# Substitutions in a nanobody against ferredoxin–NAD(+) reductase

The binder covers two helices and their adjoining loops on ferredoxin–NAD(+) reductase from Crenothrix polyspora, a surface that mixes nonpolar side chains with acidic and polar ones. All structures and binding outcomes here come from computation, not from measurement.

Target sequence, possibly one domain of the enzyme: MLLVGTGTGLAPLVGIIYDALQQNHTGPIHLFHGSRDIDGLYLMNEMRELAVTVDNFYYTPCLSGENTATDLITGRAHDVAFAATPTLKGWRVYLCGHPEMVQQTQKKAYLKGASLSDIYTDAFHVNLPTVNVVSSNAF

Starting nanobody: EVQLVESGGGLVQTGDSLRLSCAASGSVIGNNYVAWFRQAPGKQRELVARVNTRDIPDYADFAKVRFTISRDTAKQTVYLQMSSLRPEDTAVYYCAVLYDRVLYWGQGTQVTVSS

In silico complex, binder last:
Amino acid sequence: MLLVGTGTGLAPLVGIIYDALQQNHTGPIHLFHGSRDIDGLYLMNEMRELAVTVDNFYYTPCLSGENTATDLITGRAHDVAFAATPTLKGWRVYLCGHPEMVQQTQKKAYLKGASLSDIYTDAFHVNLPTVNVVSSNAF
Amino acid sequence: EVQLVESGGGLVQTGDSLRLSCAASGSVIGNNYVAWFRQAPGKQRELVARVNTRDIPDYADFAKVRFTISRDTAKQTVYLQMSSLRPEDTAVYYCAVLYDRVLYWGQGTQVTVSS
């Protein structure tokens, strides 16, 4: 499972992670969470403790803006995720956050081998109707 | 409510062995993620050993040869067998269990290794 979230898009992804762990998912679970600044990386201590306790859960917090922190990766969460995952063949992909991140990441995940039926998206769309047809399942 | 109580800590000498126990107040030790952590004075808490839901253990590099994690589901207890102890192993040792979406922690047991 690959999970990429920006801002408050972490919250639904945390729920998906706990559901997978309760169902005894044994494959890798990689969470990338991005924010412009450090204040947006909420639940960082909880996710770090979970990643150390659970042997198949991996957590990478990312800063896309100014980063003077010593132990945080500089970059956008989806860029860091794709650098870490050379192929997504056979992976489930969960994307939650800003619409541009979700759209770009969905396209690149498909190009990296993920099936369209295995890509799940929840973008921060405004109340306006959208005609974007994406082959994804809501979570 | 799940409570975890560590015991078996104390003052020992370099080269000694020590067995830590973590008793759970409920039926939570079997088929859950369990781990031992330690925190030395002035340092961040670090993983010592963990066991996944299939009883496969994993160890920090410093623990791989000298320490053994195990669990007894009948007693609802997690163990850490420590051998060849060194002054660098001086820390408060904590057990943790992931149960029902919550990571539970014990209050810790002090291990002090004198030279």

Numbering runs sequentially along each chain, without an antibody scheme. Every substitution is in the binder, whose binding loops are CDR1, CDR2 and CDR3. Each mutant is built from and compared with the baseline, the best design so far.

## Y33H and V34A

Q: In CDR1, Tyr33 rests on target Val54 and hydrogen-bonds to target Asn56, while Val34 has no lasting contact. What do Y33H and V34A do?

A: The mutant is superior by the score and becomes the baseline. His33 still meets target Val54 but lacks the hydrogen bond, which therefore seems dispensable. Ala34 makes no steady contact, and the contacts leave the gain unexplained.

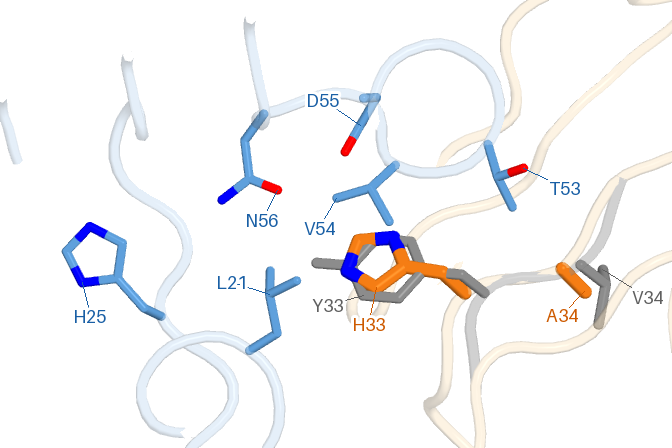
Y33H and V34A near target Val54 and Asn56, with old side chains gray, new ones orange and target residues blue. The close-ups each come from a single predicted structure, whose polar contacts are dashed; the text goes by what most predictions agree on, which may be fewer bonds.

## N32S and V102K

Q: Neither Asn32 in CDR1 nor Val102 in CDR3 steadily touches the target. Do N32S and V102K matter?

A: By the score the pair is superior, and both carry forward. The new residues also lack steady contacts, so the effect may be indirect, perhaps through lysine's charge complementing an acidic surface.

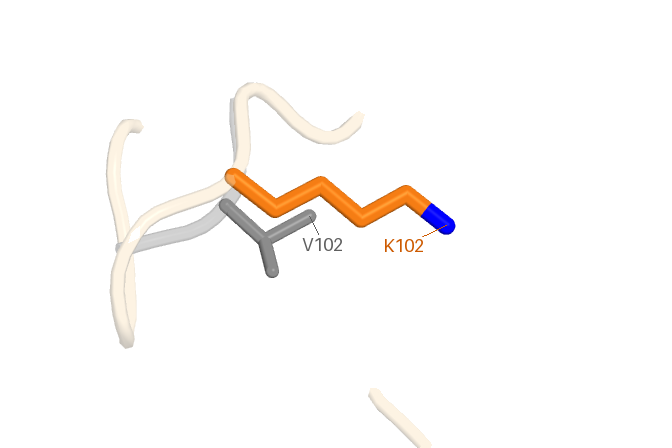
V102K, with no target residue near enough to draw.

## R54L and L98K

Q: Arg54 in CDR2 leans on target Thr26, and Leu98 in CDR3 nestles against target Tyr18, Leu21 and Leu50. How do R54L and L98K fare?

A: They are far inferior by the score, and no reliable binding arrangement emerges. Placing lysine's charge in a nonpolar patch is a plausible cost, though R54L may contribute.

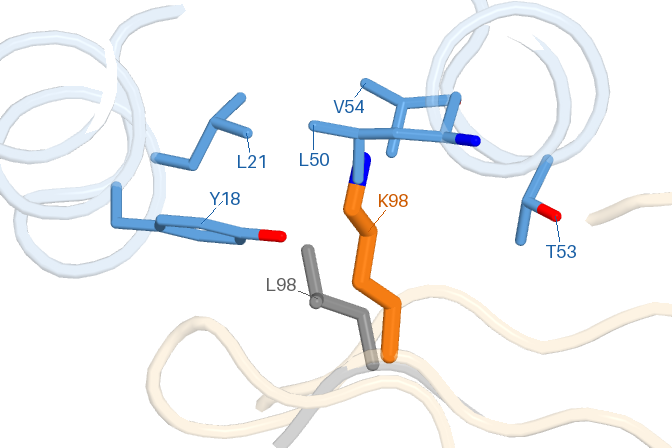
L98K laid onto the earlier design's pose, near target Tyr18, Leu21 and Leu50.

## D100Q and L103Y

Q: In CDR3, Asp100 grazes target Gln22, and Leu103 lies against target Glu49 and Thr53. What follows from D100Q with L103Y?

A: This mutant is far inferior by the score and cannot be placed confidently on the target. Tyrosine may be too bulky for leucine's spot on the helix, but its effect is not isolated.

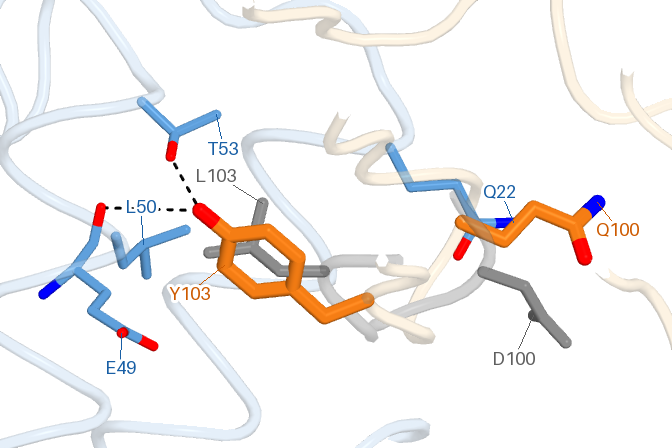
L103Y and D100Q with target Gln22, Glu49 and Thr53.

## H33V, D100L and L103V

Q: Binder His33 meets target Val54, Asp100 brushes target Gln22, and Leu103 contacts target Glu49 and Thr53. What happens with H33V, D100L and L103V?

A: The result is far inferior by the score, with no dependable docking. The short valines may fail to reach their partners, and Leu100 puts a nonpolar group where a charge was.

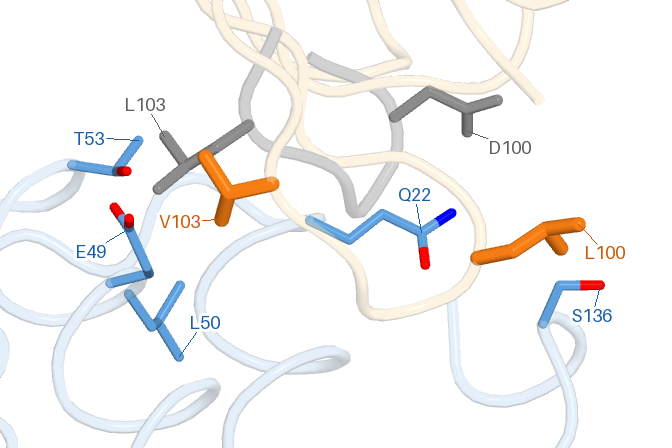
L103V and D100L with target Gln22, Glu49 and Thr53.

## H33L and L103Y

Q: H33L replaces the ring touching target Val54, while L103Y adds one beside target Glu49 and Thr53. How does this compare?

A: By the score it is far inferior, and its placement is uncertain. A second setback involving Tyr103 casts suspicion on that residue, although losing the ring of binder His33 could also hurt.

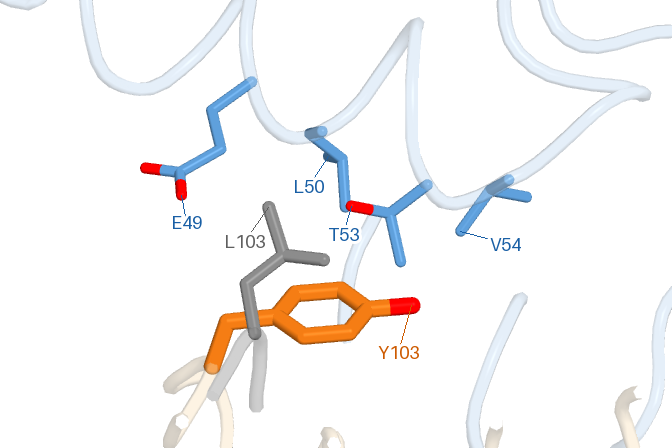
L103Y beside target Glu49, Leu50 and Thr53.

## L98M and R101N

Q: Binder Leu98 touches target Tyr18, Leu21 and Leu50. Arg101 in CDR3 lies on target Tyr18 and forms a salt bridge with target Asp19. What do L98M and R101N bring?

A: The mutant is far inferior by the score. Met98 trades target Leu50 for target Val54, while Asn101 keeps only target Tyr18. Leaving target Asp19 without its partner probably contributes.

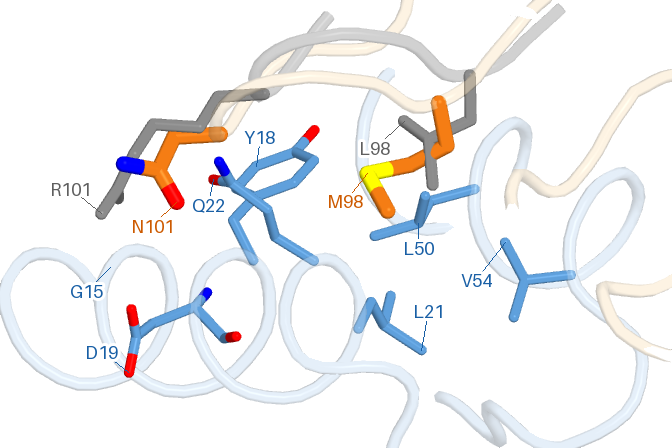
L98M and R101N with target Tyr18, Asp19, Leu21 and Val54.

## G30S and T53I

Q: Gly30 in CDR1 has no steady contact, and binder Thr53 in CDR2 touches and hydrogen-bonds to target Asn24. What about G30S with T53I?

A: Together they are inferior by the score. Ser30 gains no contact, and Ile53 touches target Asn24 without a hydrogen bond. That amide may prefer a polar neighbor, or the loop may need glycine's flexibility.

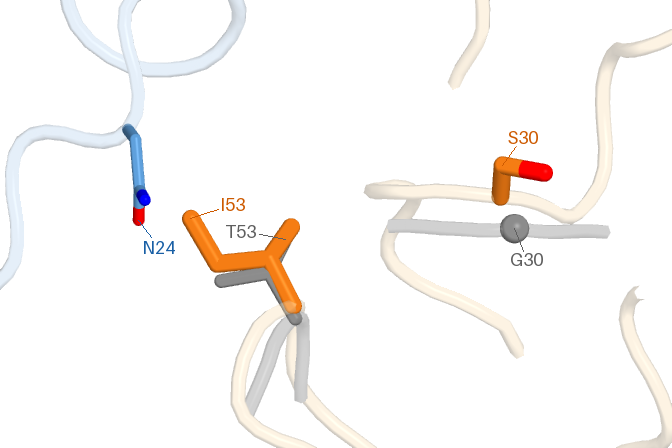
T53I and G30S with target Asn24.

## R54P and L98R

Q: Binder Arg54 contacts target Thr26, and Leu98 covers target Tyr18, Leu21 and Leu50. Where do R54P and L98R lead?

A: The design is far inferior by the score and lacks a trustworthy bound position. Arginine probably suits the nonpolar patch poorly, and proline may distort CDR2.

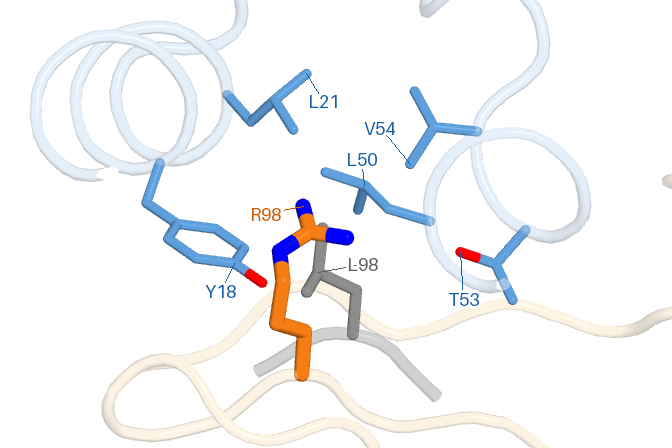
L98R near target Tyr18, Leu21 and Leu50.

## L98Q and L103D

Q: Between them, these CDR3 leucines cover target Tyr18, Leu21, Glu49, Leu50 and Thr53. What is the effect of L98Q and L103D?

A: By the score the mutant is far inferior, and no convincing complex is predicted. Both substitutions remove nonpolar surface, and Asp103 may also repel target Glu49.

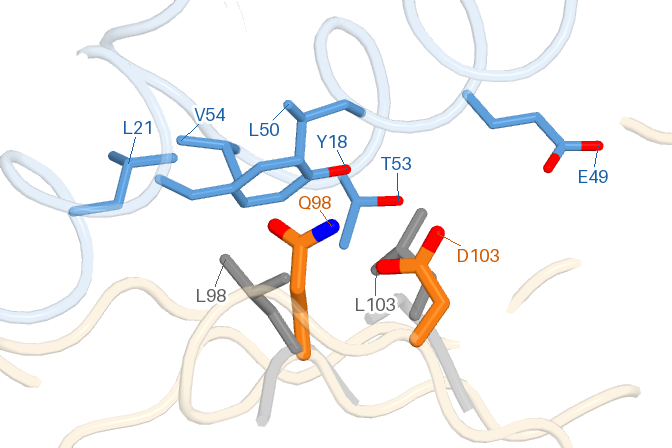
L98Q and L103D laid onto the earlier design's pose, near target Tyr18, Leu21, Glu49 and Thr53.

## R50L and L98F

Q: Arg50 in CDR2 hydrogen-bonds to the backbone of target Val52 and lies against target Asp55. Binder Leu98 meets target Tyr18, Leu21 and Leu50. How do R50L and L98F do?

A: They are far inferior by the score, leaving the binding geometry unresolved. Leucine cannot replace arginine's side-chain hydrogen bond, and phenylalanine, though nonpolar, may crowd the patch.

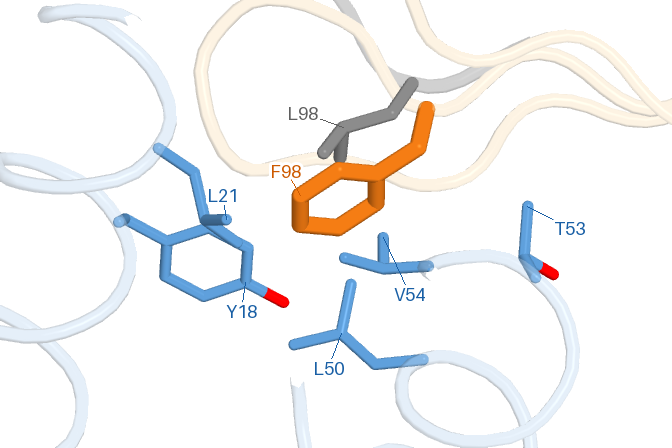
L98F laid onto the earlier design's pose, near target Tyr18, Leu21 and Leu50.

## R50I and L103K

Q: Binder Arg50 engages target Val52 and Asp55, and Leu103 adjoins target Glu49 and Thr53. What comes of R50I with L103K?

A: This pair is far inferior by the score, with no reliable fit. Lysine could in principle pair with target Glu49, but any such benefit seems outweighed by losing the arginine, the leucine or both.

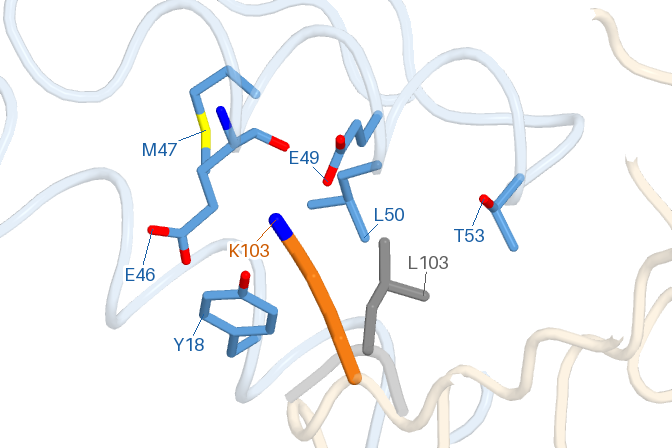
L103K laid onto the earlier design's pose, near target Glu46, Glu49 and Thr53.

## L98V, D100G and R101Y

Q: In CDR3, Leu98 touches target Tyr18, Leu21 and Leu50, Asp100 skims target Gln22, and Arg101 engages target Tyr18 and Asp19. What do L98V, D100G and R101Y do?

A: The mutant is superior by the score, and all three enter the baseline. Val98 retains only target Tyr18, while the Gly100 backbone hydrogen-bonds to target Gln22. Tyr101 lies across target Gly15, Tyr18 and Asp19, replacing the salt bridge to Asp19 with a hydrogen bond. Smaller neighbors may let the ring settle against the helix, but no substitution can be credited alone.

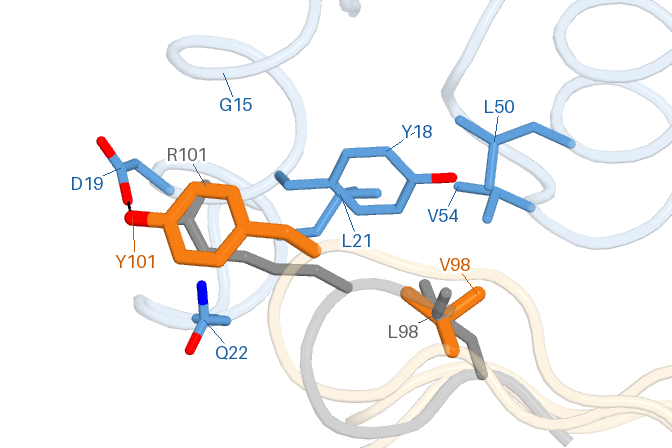
R101Y and L98V with target Gly15, Tyr18, Asp19 and Gln22.

## R50N and Y101F

Q: Binder Arg50 hydrogen-bonds to the backbone of target Val52, and Tyr101 to target Asp19. How do R50N and Y101F compare?

A: By the score they are far inferior, and the nanobody finds no confident position. Phenylalanine lacks tyrosine's hydroxyl and asparagine lacks arginine's reach, so both hydrogen bonds may be lost.

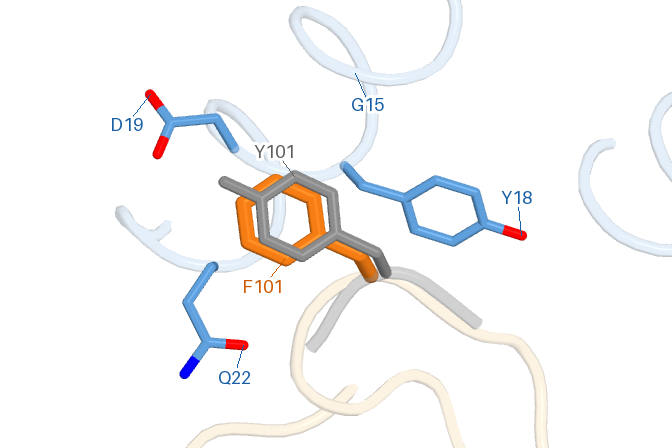
Y101F with target Gly15, Tyr18 and Asp19.

## N31Q and T53H

Q: Asn31 in CDR1 only brushes target Asn24, on which binder Thr53 now rests without a hydrogen bond. What changes with N31Q and T53H?

A: The mutant is about level by the score, so the baseline stays. Gln31 hydrogen-bonds to target Asn24, and His53 touches target Asn24 and Thr26. These added contacts may merely replace interactions with water.

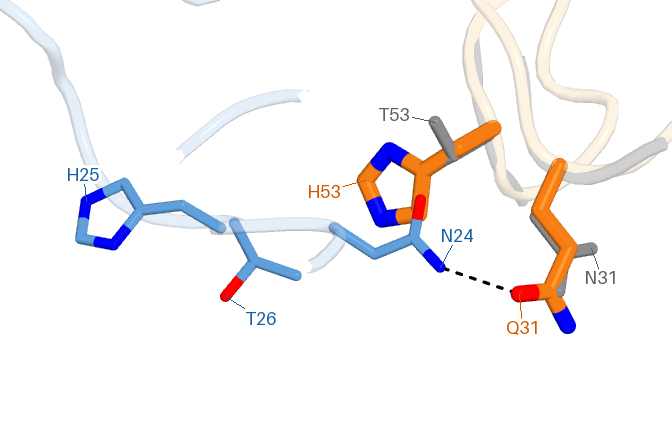
T53H and N31Q with target Asn24, His25 and Thr26.

## N31Q, T53H and P57K

Q: Binder Asn31 and Thr53 border target Asn24, while Pro57 in CDR2 has no steady contact. What if P57K joins N31Q and T53H?

A: The score is essentially unchanged, and none is kept. Gln31 and His53 repeat their contacts, and Lys57 makes none. Binder Val98 gains target Leu21, but binder Asp58 nears the like-charged target Asp55, effects that might cancel.

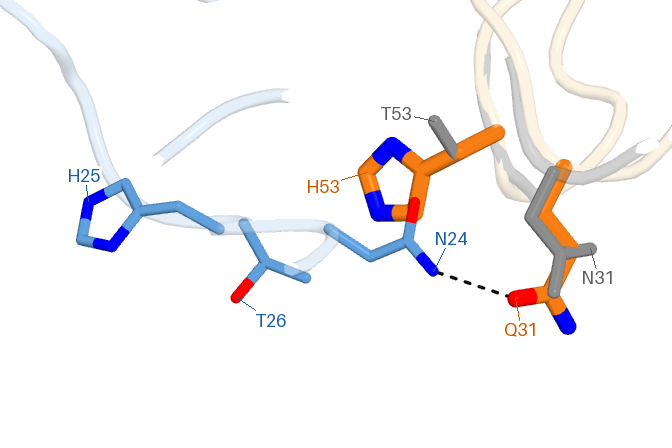
T53H and N31Q beside target Asn24 and Thr26.

## A35P and L103R

Q: Ala35 in CDR1 scarcely reaches target Thr53, while binder Leu103 sits on target Glu49 and Thr53. How do A35P and L103R fare?

A: The mutant is far inferior by the score, with no credible bound arrangement. Proline may disrupt the nanobody's backbone, and arginine may fit leucine's place poorly.

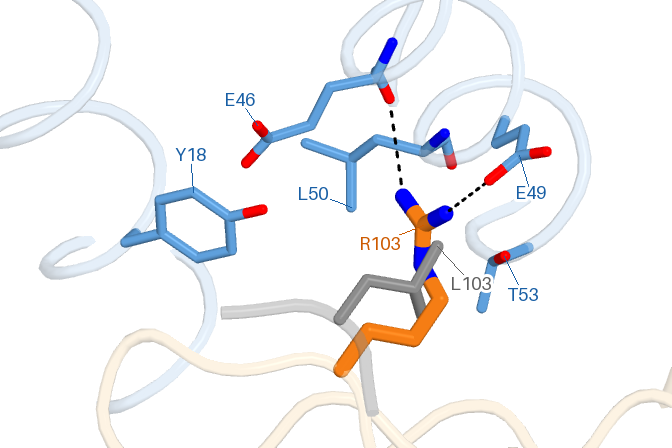
L103R near target Glu46, Glu49 and Thr53.

## S32N and T53H

Q: Binder Ser32 has no steady contact, and binder Thr53 touches target Asn24. What results from S32N, a reversion, with T53H?

A: The score roughly matches that of the baseline, which stands. Asn32 makes no steady contact, and His53 again adds target Thr26. Serine thus seems unnecessary at binder position 32.

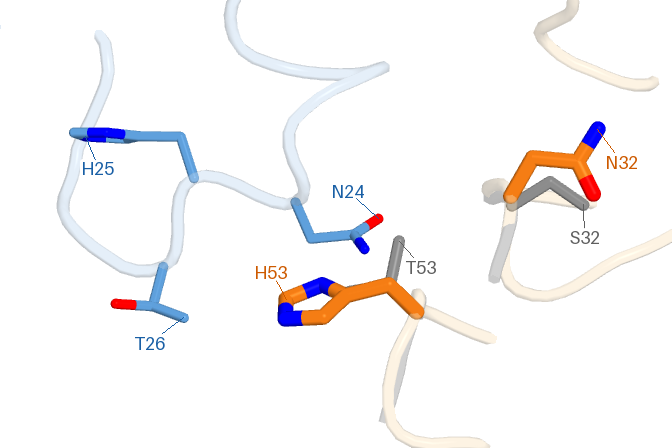
T53H and S32N with target Asn24, His25 and Thr26.

## The final design

The best design carries N32S, Y33H, V34A, L98V, D100G, R101Y and V102K. It is far superior to the start by the score, and its interface is predicted with confidence.

Final sequence: EVQLVESGGGLVQTGDSLRLSCAASGSVIGNSHAAWFRQAPGKQRELVARVNTRDIPDYADFAKVRFTISRDTAKQTVYLQMSSLRPEDTAVYYCAVVYGYKLYWGQGTQVTVSS

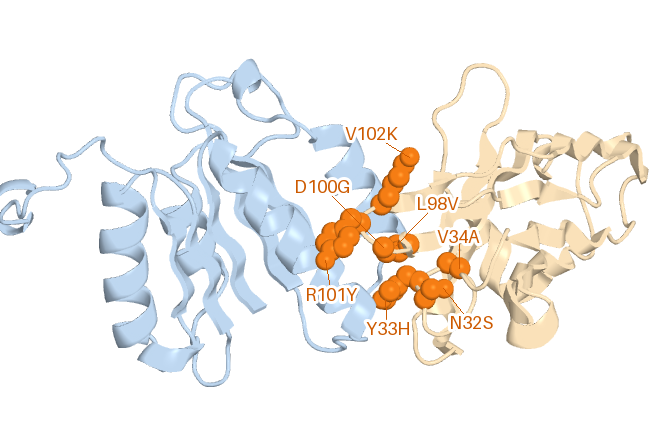
The final complex, with the target pale blue, the binder pale orange and side chains that differ from the start as orange spheres.

## What this target wants from a binder

In CDR3, the predictions favor compact Val98, flexible Gly100 and aromatic Tyr101 as a set, facing target Tyr18, Asp19 and Gln22. They appear to prefer a residue at binder position 101 that offers both packing and a polar bond to target Asp19.

They also favor keeping binder Leu103 against target Glu49 and Thr53, and the long hydrogen-bond donor Arg50 at the backbone of target Val52. Every mutant replacing either is far inferior by the score, though each carries other substitutions too.

Binder His33 covers target Val54, Arg54 rests on target Thr26, and polar threonine or histidine at binder position 53 seems to suit target Asn24. Other contacts persist untested: binder Phe37 and Leu47 with target Val52, binder Arg45 and Trp105 with target Glu49, and binder Asn52 with target Asp55.

The predictions argue against charged, polar or bulky residues at binder position 98, and show no clear reward for extra contacts around target Asn24 and Thr26.